# Substitutions in a helical minibinder against an LpdD-like domain

The binder covered a surface formed mainly by β-strands and edged by loops, on an LpdD-like chaperone-like domain-containing protein from Paenibacillus. The starting design, a 65-residue minibinder, lay against it with two helices and their connecting loop.

Target sequence: MFEQTILPCAGHQIMFSMVSQGEDLCVTIAGGEKPHIGAVALAQVRPSLADPSQFSASVSVLTLLGHKEDEIAKHVAHKLAVATRGNVVVSCGVHIDDATVAQLIEIDQVIRSWCDTFIDKLSS

Starting design: SQQEEENRRQIRTLEIVIGIMKRRIAVLERKYARGEQAEAAAQYIEWNSGIVRILEAILREKRAQ

Predicted structure:
Amino acid sequence: MFEQTILPCAGHQIMFSMVSQGEDLCVTIAGGEKPHIGAVALAQVRPSLADPSQFSASVSVLTLLGHKEDEIAKHVAHKLAVATRGNVVVSCGVHIDDATVAQLIEIDQVIRSWCDTFIDKLSS
Amino acid sequence: SQQEEENRRQIRTLEIVIGIMKRRIAVLERKYARGEQAEAAAQYIEWNSGIVRILEAILREKRAQ
Repeated sequence: MFEQTILPCAGHQIMFSMVSQGEDLCVTIAGGEKPHIGAVALAQVRPSLADPSQFSASVSVLTLLGHKEDEIAKHVAHKLAVATRGNVVVSCGVHIDDATVAQLIEIDQVIRSWCDTFIDKLSS
Repeated sequence: SQQEEENRRQIRTLEIVIGIMKRRIAVLERKYARGEQAEAAAQYIEWNSGIVRILEAILREKRAQ
């Protein structure tokens, strides 16, 4: 599967590119004024430690440029690994020079909303 | 030490990530290089190959330490 989605965000655009084969998924989240790599997260699905009948994921993050991109990359990777029951790589780089607090909040919300919508589509 | 363990963890993470990304790039080169998604596939390949090159450089540096 190979899909792309472009969403408006904070006066700019964010591109979501998804490539899967088998249980592995790669997601690229890029946008803003000049897209770059801020963070890469790896989520590896496993049984939940608290309830082995449920799935969770072990998440590792590689911070390159962006601290906020760390947290959102981890979040998306974890949720997608649980939902797909597979390993997920998320690369995230959304950059706006001198971004306002409102713009940073909108970026976070758009990415989280996209993730939930994408997971809902996998279920249908 | 915590530093040595963290460095080893980052090396393992880089190896797994690079492997997954290269396999996904190969999927696009084989299955999507022609047809209606070819332009999008080429853009993905260019962007993500750049990411792989950066990650490989980081991996080389960490292995040398």

All structures were computed, and every effect on binding was a judgement drawn from a predicted interface, not a measurement. Each variant was made from the best design so far, the incumbent, and compared with it.

## 1. Q43N

Gln43, in the binder's second helix, only grazed the target's Gln4 and Met15. Shortening it to asparagine was predicted to leave binding about the same, and the starting design remained the incumbent. Asn43 made no lasting contact, while binder Ala41 reached the target's Phe2. There was probably little to lose here.

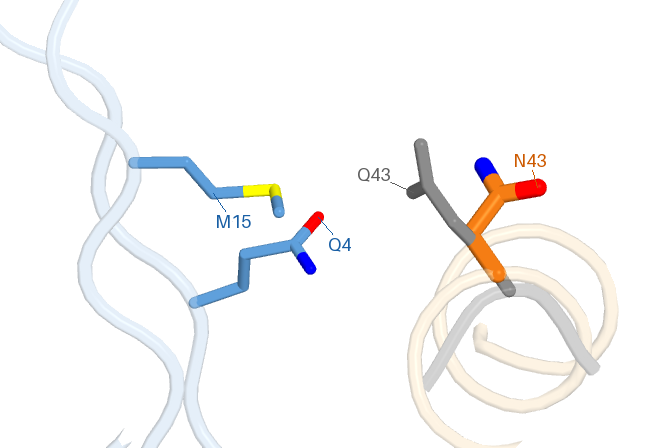
Q43N beside target Gln4 and Met15, with the old side chain in gray, the new one in orange and target residues in blue. These views use one predicted model apiece and draw its polar contacts as dashes; the text counts only contacts that most of the models share.

## 2. T13S

Thr13, in the binder's first helix, rested against the target's Leu42, Ser60 and Leu62. Serine was predicted to impair binding and was not kept. It hydrogen-bonded to Ser60 but gave up the packing, suggesting that threonine's methyl group was worth more between these leucines than the new bond.

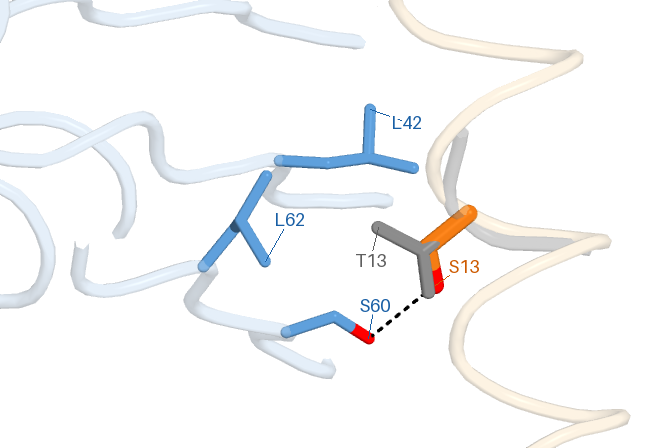
T13S with target Leu42, Ser60 and Leu62.

## 3. Y44F

The ring of binder Tyr44, in the second helix, lay over the target's Phe2, Ser17 and Val19. Removing its hydroxyl made little difference to predicted binding, so tyrosine stayed. Phe44 kept these partners and added the target's Cys26, while binder Trp47 reached target Thr28. The ring apparently did the work.

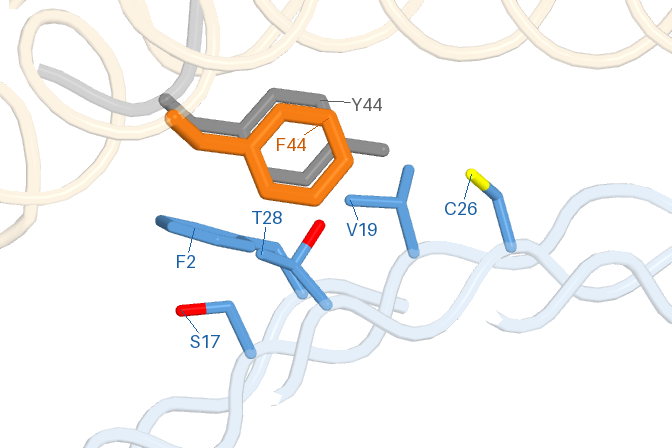
Y44F with target Phe2, Ser17, Val19, Cys26 and Thr28.

## 4. I54T

Ile54, further along the binder's second helix, brushed the target's Ile37. Threonine was predicted to improve binding, and this variant became the incumbent. Thr54 touched Ile37 just as lightly, so the contacts did not explain the gain.

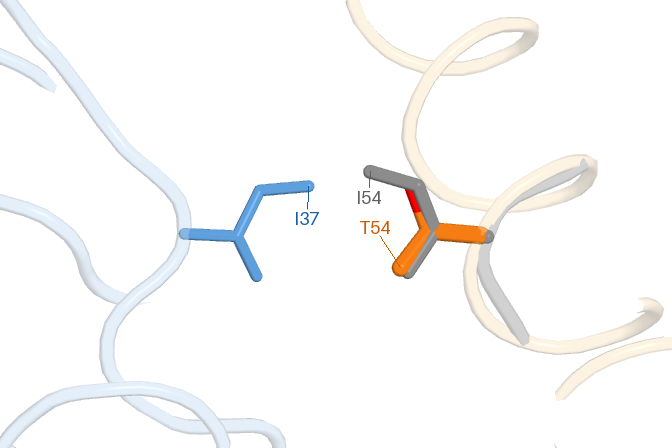
I54T with target Ile37.

## 5. N48A

Binder Asn48, in the second helix, formed a hydrogen bond with the target's Thr28. Alanine was predicted to impair binding and was discarded. Ala48 had no stable partner, and new packing by binder Ala41 and Trp47 did not compensate. The likely cost was leaving the Thr28 hydroxyl without its polar partner.

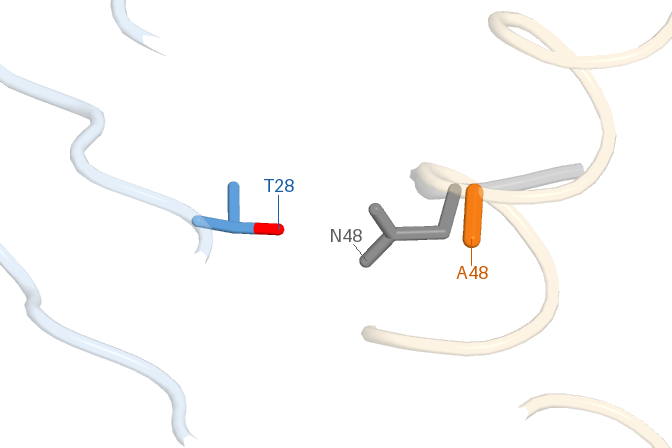
N48A with target Thr28.

## 6. Q37V

From the binder's loop, Gln37 lay against the target's Phe2 and hydrogen-bonded to its backbone. Valine was predicted to impair binding severely and was rejected. Val37 made no lasting contact, and the losses spread: binder Tyr32 left Phe2, Leu28 left target Val19, and Arg24 lost its bond to the backbone of target Asp24. A short, nonpolar side chain seemed unable to anchor this end of the binder.

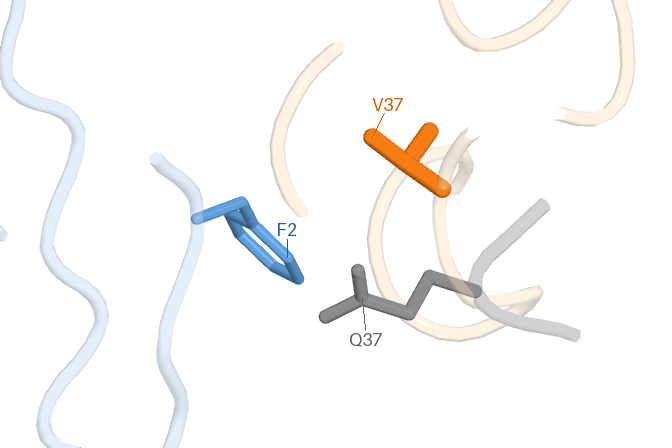
Q37V with target Phe2.

## 7. V17E

Val17, in the binder's first helix, sat against the target's Leu42 and Val89. With glutamate there, the predicted impairment of binding was large, and valine was retained. The variant could not be placed on the target with confidence, so its contacts were unknown. Burying a charge against this hydrophobic patch was the probable obstacle.

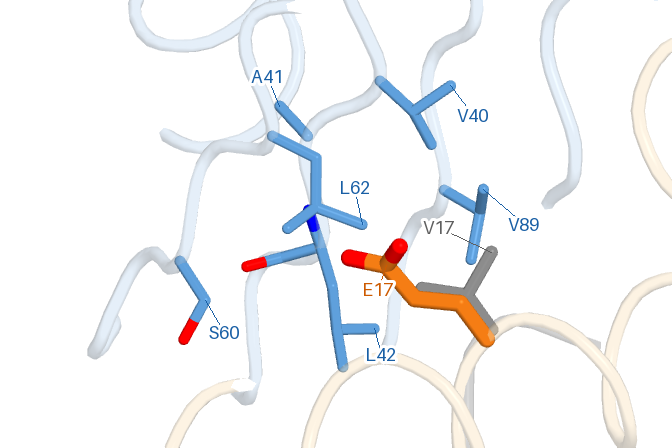
V17E with target Val40, Ala41, Leu42, Ser60, Leu62 and Val89.

## 8. K31L

Lys31, at the end of the binder's first helix, had no consistent contact with the target. Leucine was predicted to impair binding, leaving the incumbent in place. Leu31 reached the target's Phe2, but binder Tyr32 lost that ring and binder Val27 lost target Gln21, which instead hydrogen-bonded to binder Arg24. The new contact may have come at the expense of its neighbours' fit.

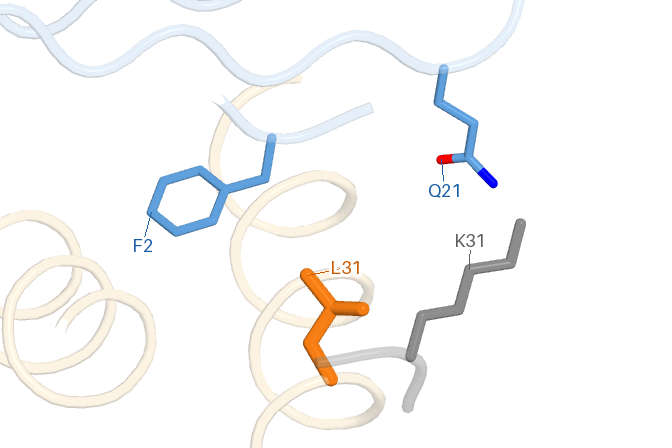
K31L with target Phe2 and Gln21.

## 9. T13A

Binder Thr13, nestled against the target's Leu42, Ser60 and Leu62, was replaced with alanine. This was predicted to impair binding and was dropped. Ala13 only skimmed Leu42 and Ser60. Like serine, it was probably too small to fill the space occupied by branched threonine.

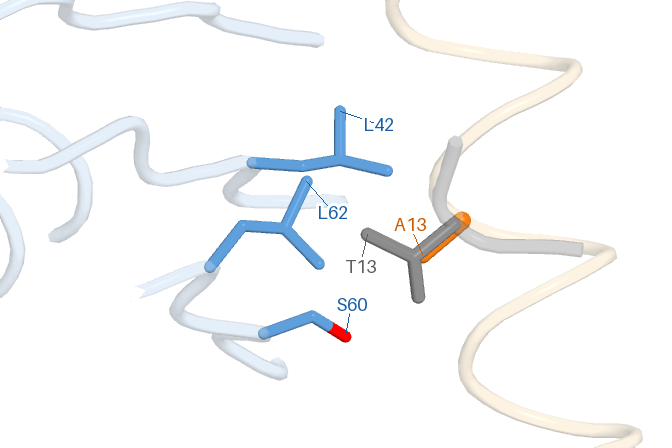
T13A with target Leu42, Ser60 and Leu62.

## 10. K31R

Binder Lys31, which lacked a regular target partner, was exchanged for arginine, preserving the charge. The change was predicted to impair binding, and lysine stayed. Arg31 found no partner either, and binder Val27 again lost the target's Gln21. That loss, shared with the leucine variant, hinted at an indirect effect on how the helix end was seated.

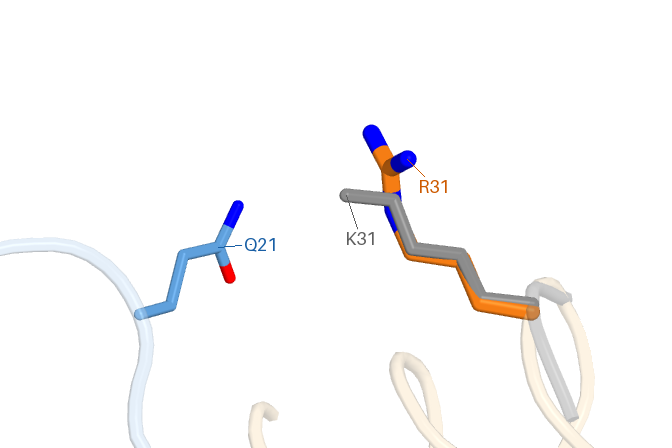
K31R with target Gln21.

## 11. I51L

Ile51, in the binder's second helix, leaned on the target's Ile37. Its isomer leucine left predicted binding essentially unchanged and was not adopted. Leu51 kept Ile37 and also reached the target's Val40, suggesting that either branched shape suited this hydrophobic spot.

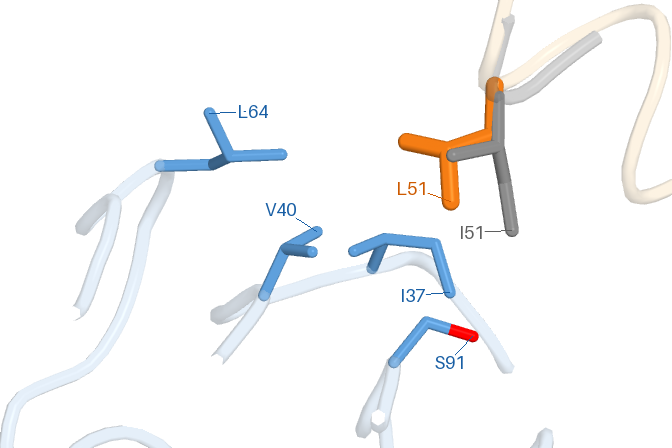
I51L with target Ile37, Val40, Leu64 and Ser91.

## 12. I51M

Methionine was then tried in place of binder Ile51, against the target's Ile37. It was predicted to impair binding and was set aside. Met51 touched the same target residues as leucine, while binder Arg24 lost a hydrogen bond to the backbone of target Gln21. The local contacts did not explain the difference, although a flexible, unbranched chain may have cost more to hold in place.

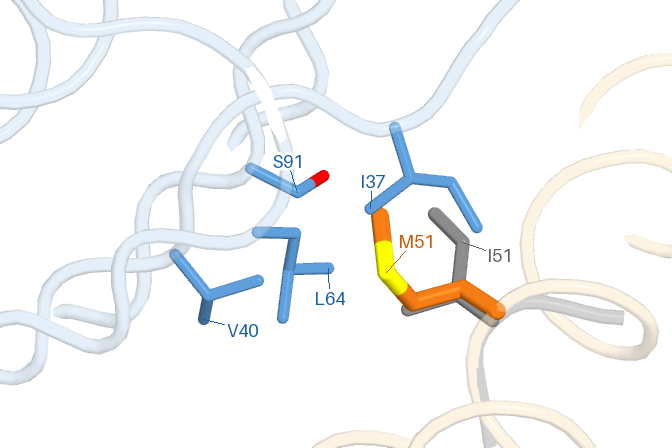
I51M with target Ile37, Val40, Leu64 and Ser91.

## 13. R23I

Arg23, in the binder's first helix, made only glancing contact with the target's Asp24. Isoleucine was predicted to impair binding and was not carried forward. Ile23 grazed target Gln21, while neighbouring binder Arg24 lost its contact with Ser20, its bond to the Gln21 backbone and its salt bridge to target Asp24. Gains by binder Val17 and Gln43 apparently could not offset this disruption of a polar region.

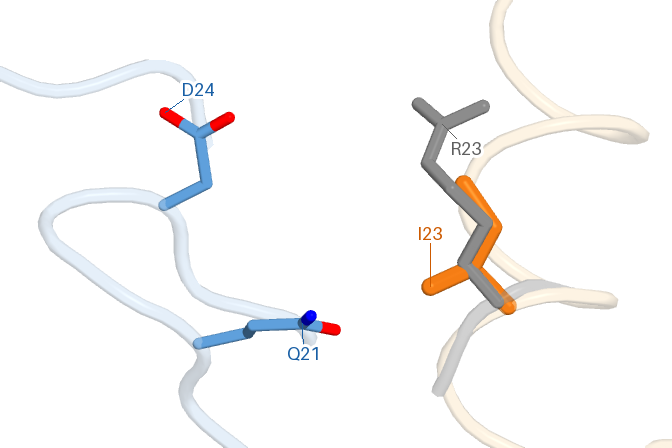
R23I with target Gln21 and Asp24.

## 14. R24D

Binder Arg24, in the first helix, stretched across the target's Val19, Ser20, Gln21, Asp24 and Cys26. It hydrogen-bonded to the backbones of Gln21 and Asp24 and formed a salt bridge with the latter. Aspartate was predicted to improve binding, and the variant became the incumbent, carrying I54T with it.

The binder's new Asp24 touched only target Val19, and binder Met21 lost target Val89. However, binder Arg23 took over the salt bridge to the target's Asp24, and binder Gln43 bonded to target Gln4. A shorter side chain may have relieved crowding while its neighbour preserved the charge pairing.

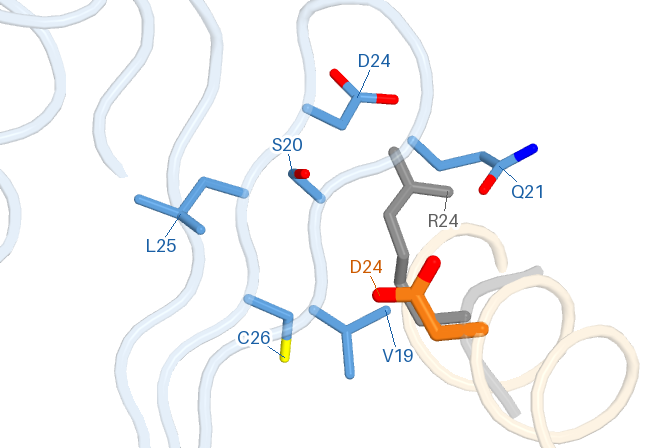
R24D with target Val19, Ser20, Gln21, Asp24, Leu25 and Cys26.

## 15. I51Q

Binder Ile51, still against the target's Ile37, was changed to glutamine. The substitution was predicted to impair binding and was rejected. Gln51 retained Ile37 and hydrogen-bonded to target Ser91. Binder Ile58 reached target Leu64, but binder Val17 lost target Leu42. As with methionine, a long, unbranched chain seemed a poor fit, even with an added bond.

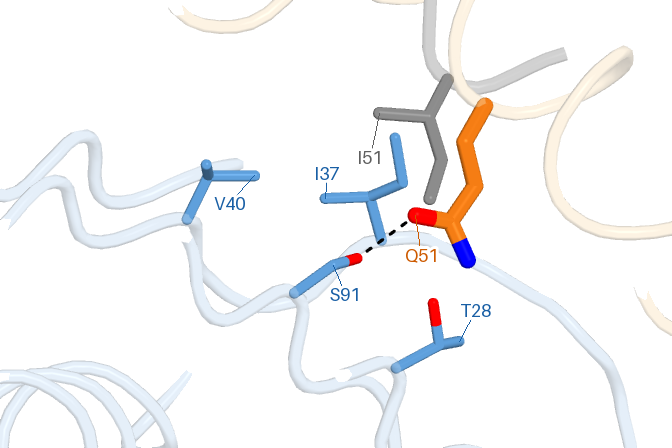
I51Q with target Thr28, Ile37, Val40 and Ser91.

## 16. I51V

Valine trimmed a carbon from binder Ile51, the neighbour of target Ile37. Predicted binding was about level with the incumbent, which was retained. Val51 still met Ile37, and binder Trp47 gained target Thr28. Branched aliphatic character appeared to matter more here than exact size.

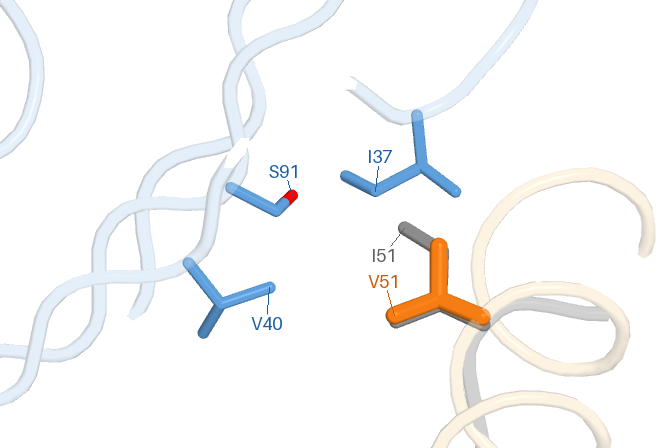
I51V with target Ile37, Val40 and Ser91.

## 17. Q37F

Binder Gln37, which contacted the target's Phe2 and bonded to its backbone, was replaced with phenylalanine. This was predicted to impair binding, so glutamine remained. Phe37 kept the packing but could not form the hydrogen bond, and binder Trp47 gained target Ile37. Together with the larger penalty for valine, this suggested that both packing and bonding contributed.

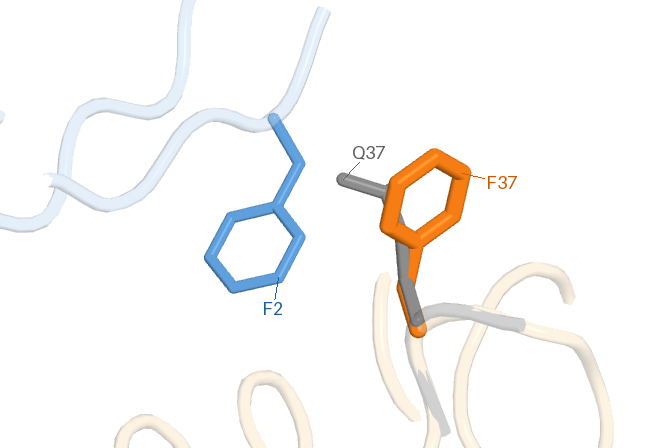
Q37F with target Phe2.

## 18. D24N

The binder's Asp24, which touched only the target's Val19, was changed to its neutral counterpart, asparagine. This was predicted to improve binding, and the variant became the incumbent. Asn24 hydrogen-bonded to the Val19 backbone and lay against Val19 and target Cys26. Binder Met21 regained target Val89 and Ala41 met target Phe2, although Gln43 lost its bond to target Gln4. The amide probably kept the benefit of a short side chain while adding a hydrogen-bond donor and removing a negative charge near the target's Asp24.

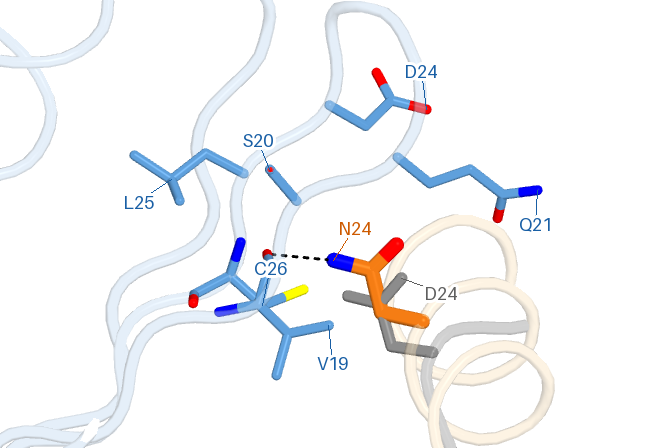
D24N with target Val19, Ser20, Gln21, Asp24, Leu25 and Cys26.

## What the target favored

The best design carried I54T and R24N, the latter reached by way of aspartate. Its interface was modelled with confidence, and it was predicted to bind far better than the starting design.

Final design: SQQEEENRRQIRTLEIVIGIMKRNIAVLERKYARGEQAEAAAQYIEWNSGIVRTLEAILREKRAQ

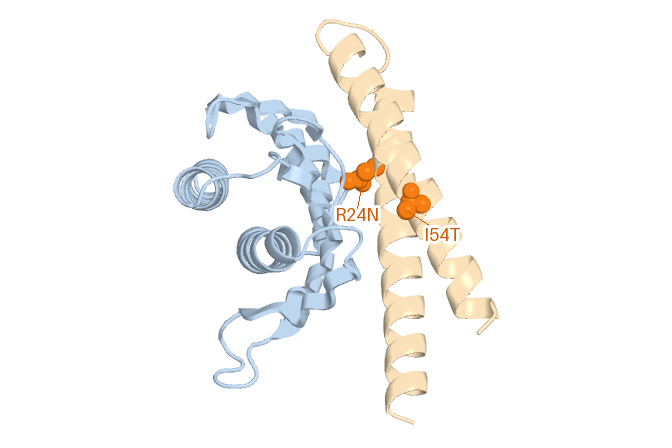
The final complex, with the target in pale blue, the binder in pale orange and side chains that differ from the start as orange spheres.

The predictions favored close, uncharged packing over the target's Leu42, Leu62 and Val89, supplied by binder Thr13 and Val17 alongside the untested Leu14, Ile16, Ile20 and Met21. Around the target's Phe2 and Val19, they favored an aromatic ring at binder position 44 and a glutamine at 37 able to bond to the Phe2 backbone. Against target Ile37, any of the branched aliphatic residues served at binder position 51, and threonine was preferred to isoleucine at 54.

Among polar contacts, the predictions favored binder Asn48 facing target Thr28, a short neutral amide at binder position 24 facing the Val19 backbone, and binder Arg23 pairing with the target's Asp24. They weighed most heavily against a charge at binder position 17 and valine at 37. They also disfavored smaller residues at 13, long unbranched ones at 51, and leucine or arginine in place of Lys31. An added hydrogen bond or contact did not help when existing packing was lost with it.